# Nanobody mutations against a DUF1491 domain-containing protein

Target: MLLSTDIWVAALIRRAELGGAFATVARKGDARAGAVLVKAVDRREGTARLFSEATRGDGERFWMQPVRSTFEPDLDAYAERAARIDPDIWVVEIEDRDGRHFLTEPVES

Starting nanobody: QVQLQESGGGLVQAGGSLRLSCAASGFTSDDDGDGWYRQAPGKEREFVAWIDYNDSTYYADSVKGRFTISRDNAKNTVYLQMNSLKPEDTAVYYCARLTMSRGGDYLYWGQGTQVTVSS

Modelled complex:
């Protein structure tokens, strides 16, 4: 049984908080099936990374950086565009001293 | 059907140059970003270069200063200019296009083109 997005997001937030990060829902999307963007803010370096779940042509899902800038306004511009195309999307922000994203699935390096 | 088709690969001596092209067809919108990845035998596919929807460009550290990504939206074609090639650049090069859609992003791949750099 697949987790609904709201439960998955709550689990991510709890995991981040147990790891000592601050995590918030910057944009709430569809509770059942919304896609998720995760913005990991590195408070020490003043940079950020944005992760989206993407599908490859063979159907495999993975996390990747759709915008490779570390300048937060560039990442926010991407998130705003994504929300225009898919209004059901969530944006979760995690602020961590070491910029961790706390994702447990594969992340493209 | 959407397609990405690479061309321009081949055999070149170290220090030489090649220009790869990636022609896209069947896509219904000019979408989010395009890039190049490469895969050497026995290794995982690795990031090389990316150009996003606003023409900002990004490069792997191993290719910065030597490779240049560009795009011609009128021809729906993405290019990778590879200069100062090294044997370590030998790989199959894949172009990729990321599209935004409802339900998430999709990353499409081309079939790949072989680049071989001899010493």

Residues are numbered sequentially along each chain, not by an antibody scheme. The site combined a target helix (Y78 to I85), a strand edge (S52 to R56), the neighbouring F62 and M64, and surrounding loops. The binder's CDR3 paired backbone to backbone with target T55, while CDR1 and CDR2 reached the helix. All structures and binding changes here were computed, not measured.

## 1. D52L

Binder D52, in CDR2, only grazed target V67. The prediction for D52L was a regression from the incumbent, the best design so far. No reliable pose emerged, and so faint an original contact did not explain the loss.

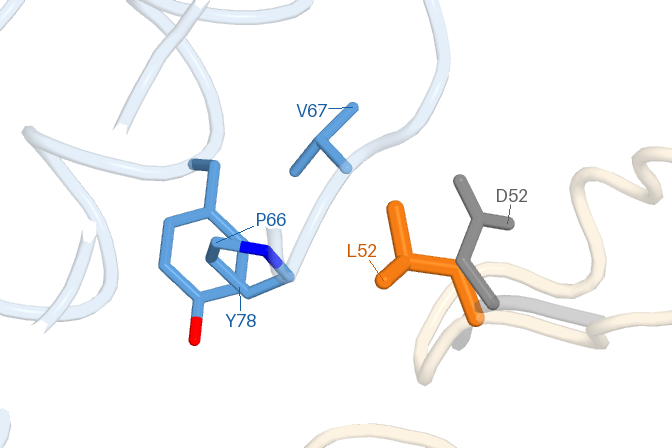
D52L near target P66, V67 and Y78, with the old side chain gray, the new one orange and target residues blue. Here and below, any dashes link polar atoms that lie close in one sampled model; the text goes by what most predictions agree on, which may be fewer bonds.

## 2. Y53K

Binder Y53, in CDR2, rested against target R81. Y53K was predicted to render the binder less potent than the incumbent. Its placement was uncertain, but lysine probably traded favorable ring packing for charge repulsion.

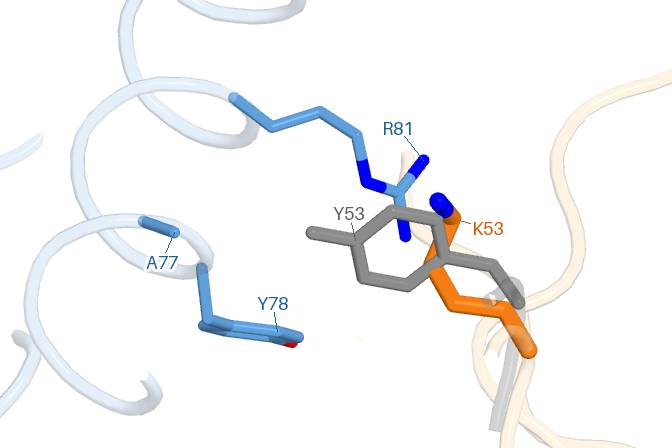
Y53K beside target A77, Y78 and R81.

## 3. D52R

Arginine replaced the CDR2 aspartate that brushed target V67. Once D52R was made, the modelled interaction was undermined, with no dependable pose. Since leucine also lost, this position may prefer a small or acidic side chain.

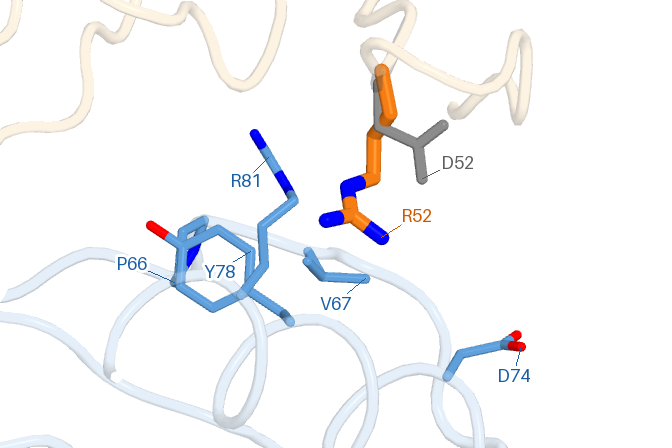
D52R laid onto the incumbent's pose, near target V67, D74, Y78 and R81.

## 4. Y53T+Y106F

Binder Y53 lay against target R81, and Y106, in CDR3, against target T55. Against the incumbent, the pair was predicted to leave a far poorer binder. The new contacts were unresolved. Losing the first tyrosine's ring, the second's hydroxyl, or both could have been responsible.

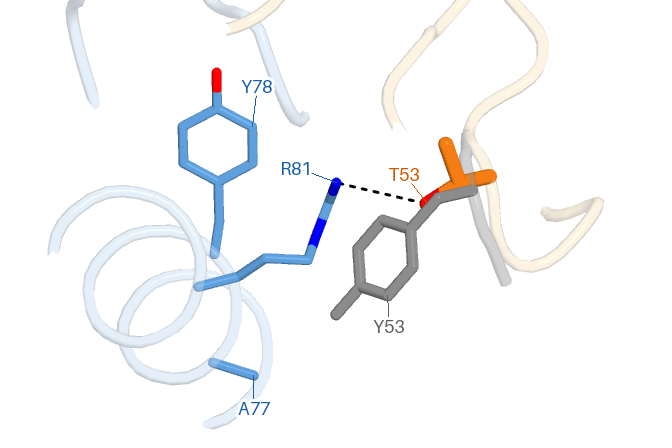
Y53T beside target A77, Y78 and R81.

## 5. Y53E

Glutamate replaced the binder tyrosine facing target R81. The computed result was a step back from the incumbent, without a trustworthy pose. Both charges had now lost here, suggesting that aromatic packing mattered more than a possible salt bridge.

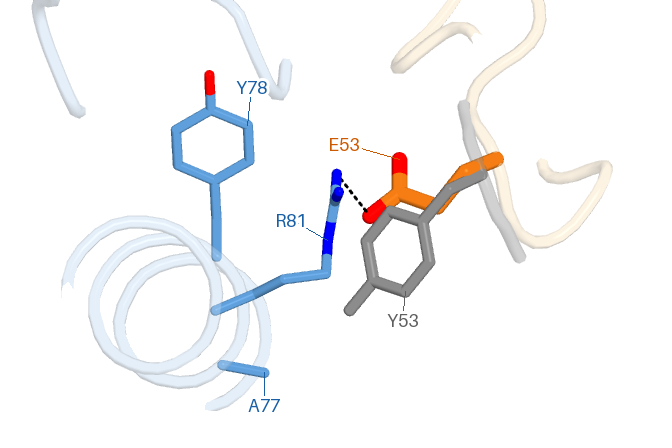
Y53E beside target A77, Y78 and R81.

## 6. S101I+L107Y

In CDR3, S101 skimmed target I85 and D86, while L107 paired with the backbone of target T55 and packed against F62 and M64. The mutations were expected to make the binder less potent than the incumbent. The pose was uncertain; either larger side chain might have crowded the loop.

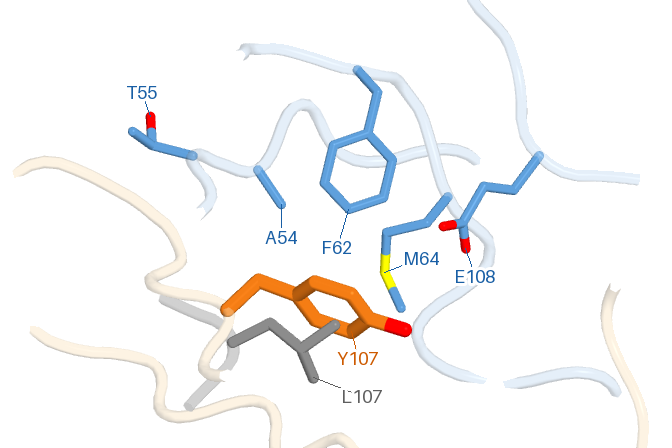
L107Y near target T55, F62, M64 and E108.

## 7. Y58R+D105E

Binder Y58, in CDR2, lay along target R68 and S69. Binder D105, in CDR3, hydrogen-bonded to target S52 and Y78, touched A54 and paired with the T55 backbone. With both mutated, the predicted interaction was severely undermined, and no clear pose remained. Arginine may have repelled target R68, or the longer glutamate may have overshot its partners.

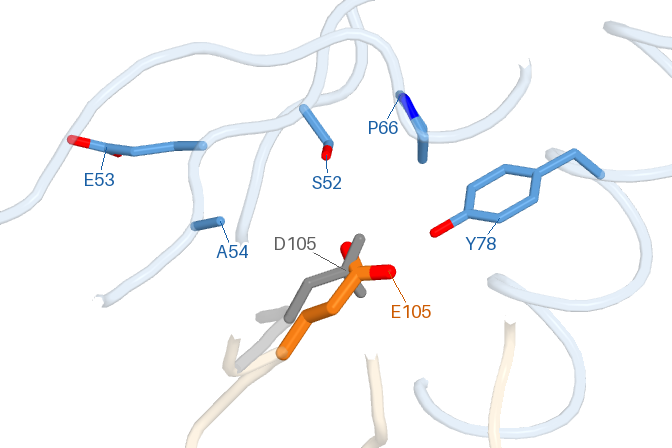
D105E laid onto the incumbent's pose, near target S52, A54 and Y78.

## 8. Y58K

Here only the binder tyrosine against target R68 and S69 changed. Y58K was predicted to leave a much poorer binder than the incumbent, and could not be placed reliably. As in design 7, swapping a ring for a positive charge beside target R68 was a plausible cause.

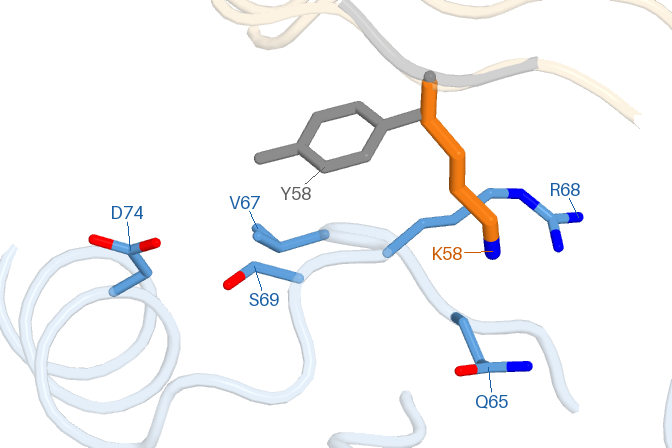
Y58K laid onto the incumbent's pose, near target V67, R68 and S69.

## 9. D32V

Binder D32, in CDR1, formed a salt bridge with target R81. The prediction for D32V was an improvement, and it became the incumbent. V32 packed against target Y78. Covering that ring was probably worth more than the salt bridge, whose charged partners had to shed water to meet.

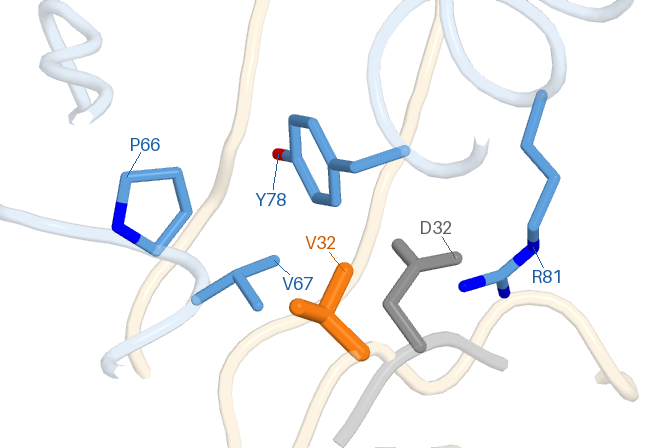
D32V near target V67, Y78 and R81.

## 10. M100V+Y106S

Binder M100, in CDR3, lay across target Y78, R81, A82 and I85. Binder Y106 covered target T55 to G57 and hydrogen-bonded to the R56 backbone. The pair was predicted to render the binder far less potent than the incumbent. No firm pose emerged; both smaller residues likely gave up packing, though their effects could not be separated.

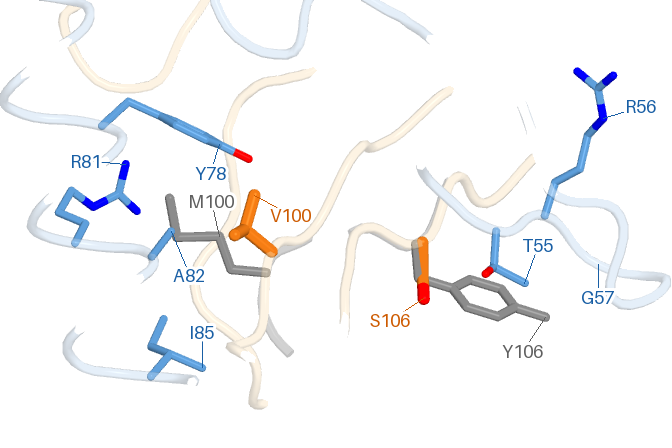
M100V+Y106S laid onto the incumbent's pose, near target T55, R56, A82 and I85.

## 11. D30P+D105H

Binder D30, in CDR1, touched target I85, and binder D105 engaged target S52, A54, T55 and Y78. Once both mutations were made, the modelled interaction was strengthened, and they joined D32V in the incumbent.

P30 still touched target I85. H105 kept the aspartate's hydrogen bonds and added packing against target S52. Elsewhere, binder D52 lost contact with target V67 and R68, and binder M100 with target Y78. Histidine may have filled its polar niche better and proline may have stiffened CDR1, but this design isolated neither.

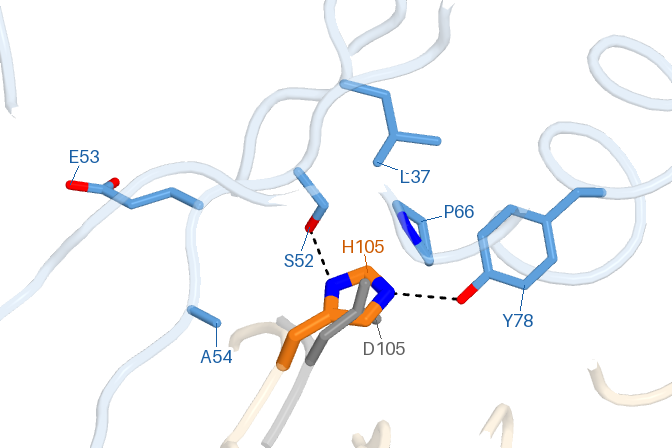
D105H among target L37, S52, A54 and Y78.

## 12. R102H+H105L

In CDR3, R102 leaned on target P87, while H105 hydrogen-bonded to target S52 and Y78. Against the incumbent, the pair was predicted to leave a far poorer binder. H102 only grazed target I85 to P87. L105 kept the backbone pairing and met target A54 and P66, but lost the side-chain hydrogen bonds. Either loss could have outweighed a new bond from the binder's D31 backbone to target R81.

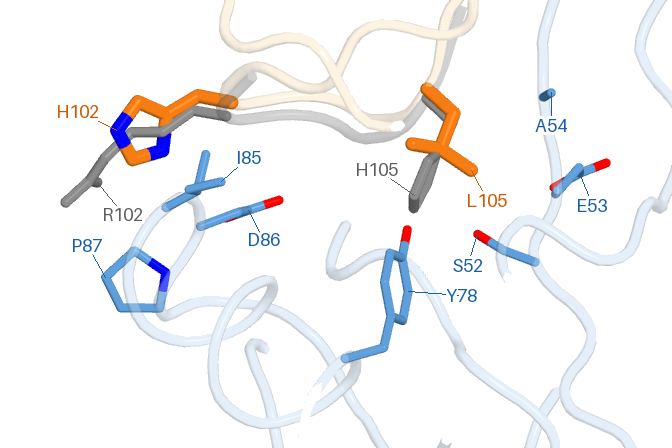
R102H+H105L near target S52, A54, Y78 and P87.

## 13. G103T

Binder G103, in CDR3, hydrogen-bonded through its backbone to target D86. Computed binding was about level with the incumbent, which was retained. T103 made no lasting target contact, while framework Y37 gained packing and a hydrogen bond with target E108. The glycine's bond seemed dispensable or was compensated.

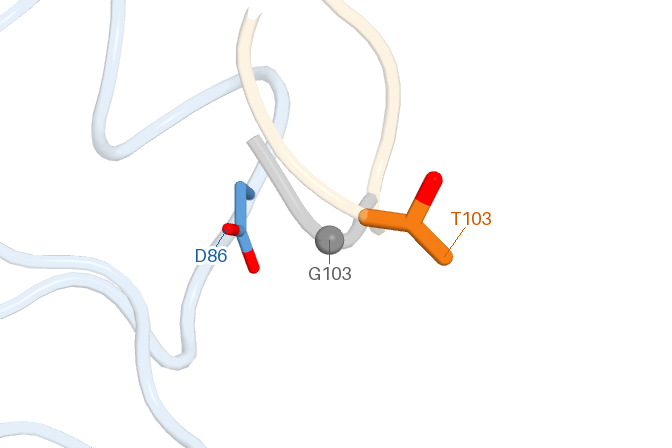
G103T near target D86.

## 14. M100L

Binder M100 sat against target A82 and I85. M100L was predicted to render the binder more potent, and was carried forward. L100 touched the same residues, and binder G103 lost its bond to target D86, so the contacts did not explain the gain. Less flexible than methionine, leucine may have settled onto the helix at lower cost.

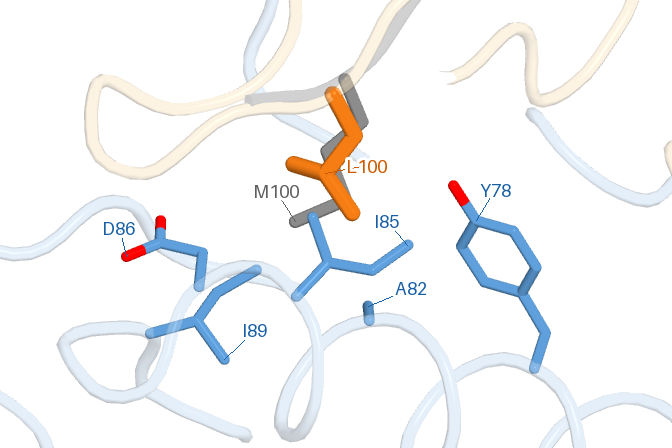
M100L near target Y78, A82 and I85.

## 15. L107D

Binder L107 paired with the backbone of target T55 and rested on F62. Once L107D was made, the predicted interaction fell far below the incumbent's. D107 formed a salt bridge with target R56 and touched F62 and M64, while binder H105 gained packing on target Y78. However, position 107 lost its backbone pairing, and a charge against this hydrophobic patch was probably costly.

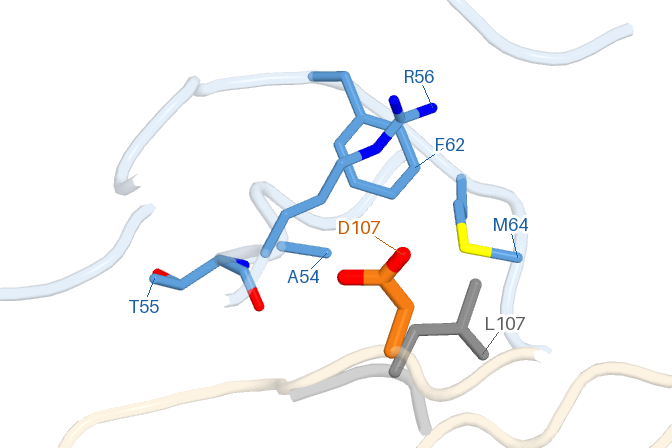
L107D near target T55, R56, F62 and M64.

## 16. H105D

This mutation restored aspartate where binder H105 engaged target S52, A54, T55 and Y78. Against the incumbent, it was predicted to leave a much poorer binder, with no reliable pose. Histidine therefore probably contributed to design 11's gain, perhaps by combining hydrogen bonding with ring packing.

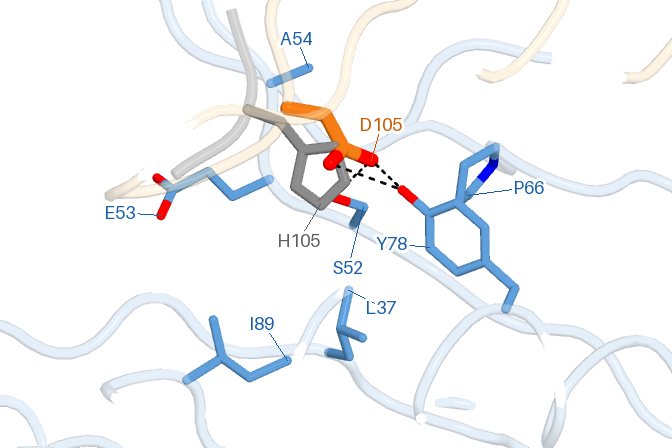
H105D among target L37, S52, A54 and Y78.

## The best design and what the target favored

The best design carried D30P+D32V+M100L+D105H. It was predicted to bind far better than the start, with a confidently modelled interface.

Final nanobody: QVQLQESGGGLVQAGGSLRLSCAASGFTSPDVGDGWYRQAPGKEREFVAWIDYNDSTYYADSVKGRFTISRDNAKNTVYLQMNSLKPEDTAVYYCARLTLSRGGHYLYWGQGTQVTVSS

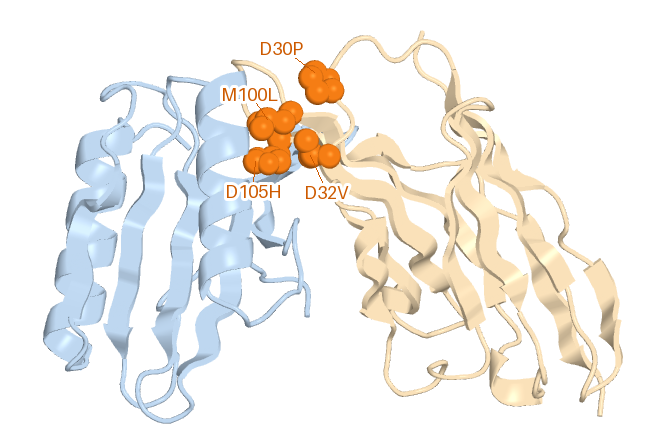
The whole final complex, with the target pale blue, the binder pale orange and the mutated side chains as orange spheres.

The predictions favored a CDR3 paired with the backbone of target T55 through binder positions 105 and 107. Histidine suited 105, bonding to target S52 and Y78, and leucine suited 107, against target F62, with binder Y106 covering the strand edge. On the target helix, they favored nonpolar binder residues: V32 against Y78 and L100 against A82 and I85. Binder P30 also met the helix, though its own contribution was untested. In CDR2, they favored keeping D52, along with Y53 and Y58 against target R81 and R68.

The predictions argued against charges at binder positions 53, 58 and 107, even where a salt bridge looked available, and against bulkier residues at 52. Shrinking 100 and 106 or putting leucine at 105 also fared badly, though only in paired mutations.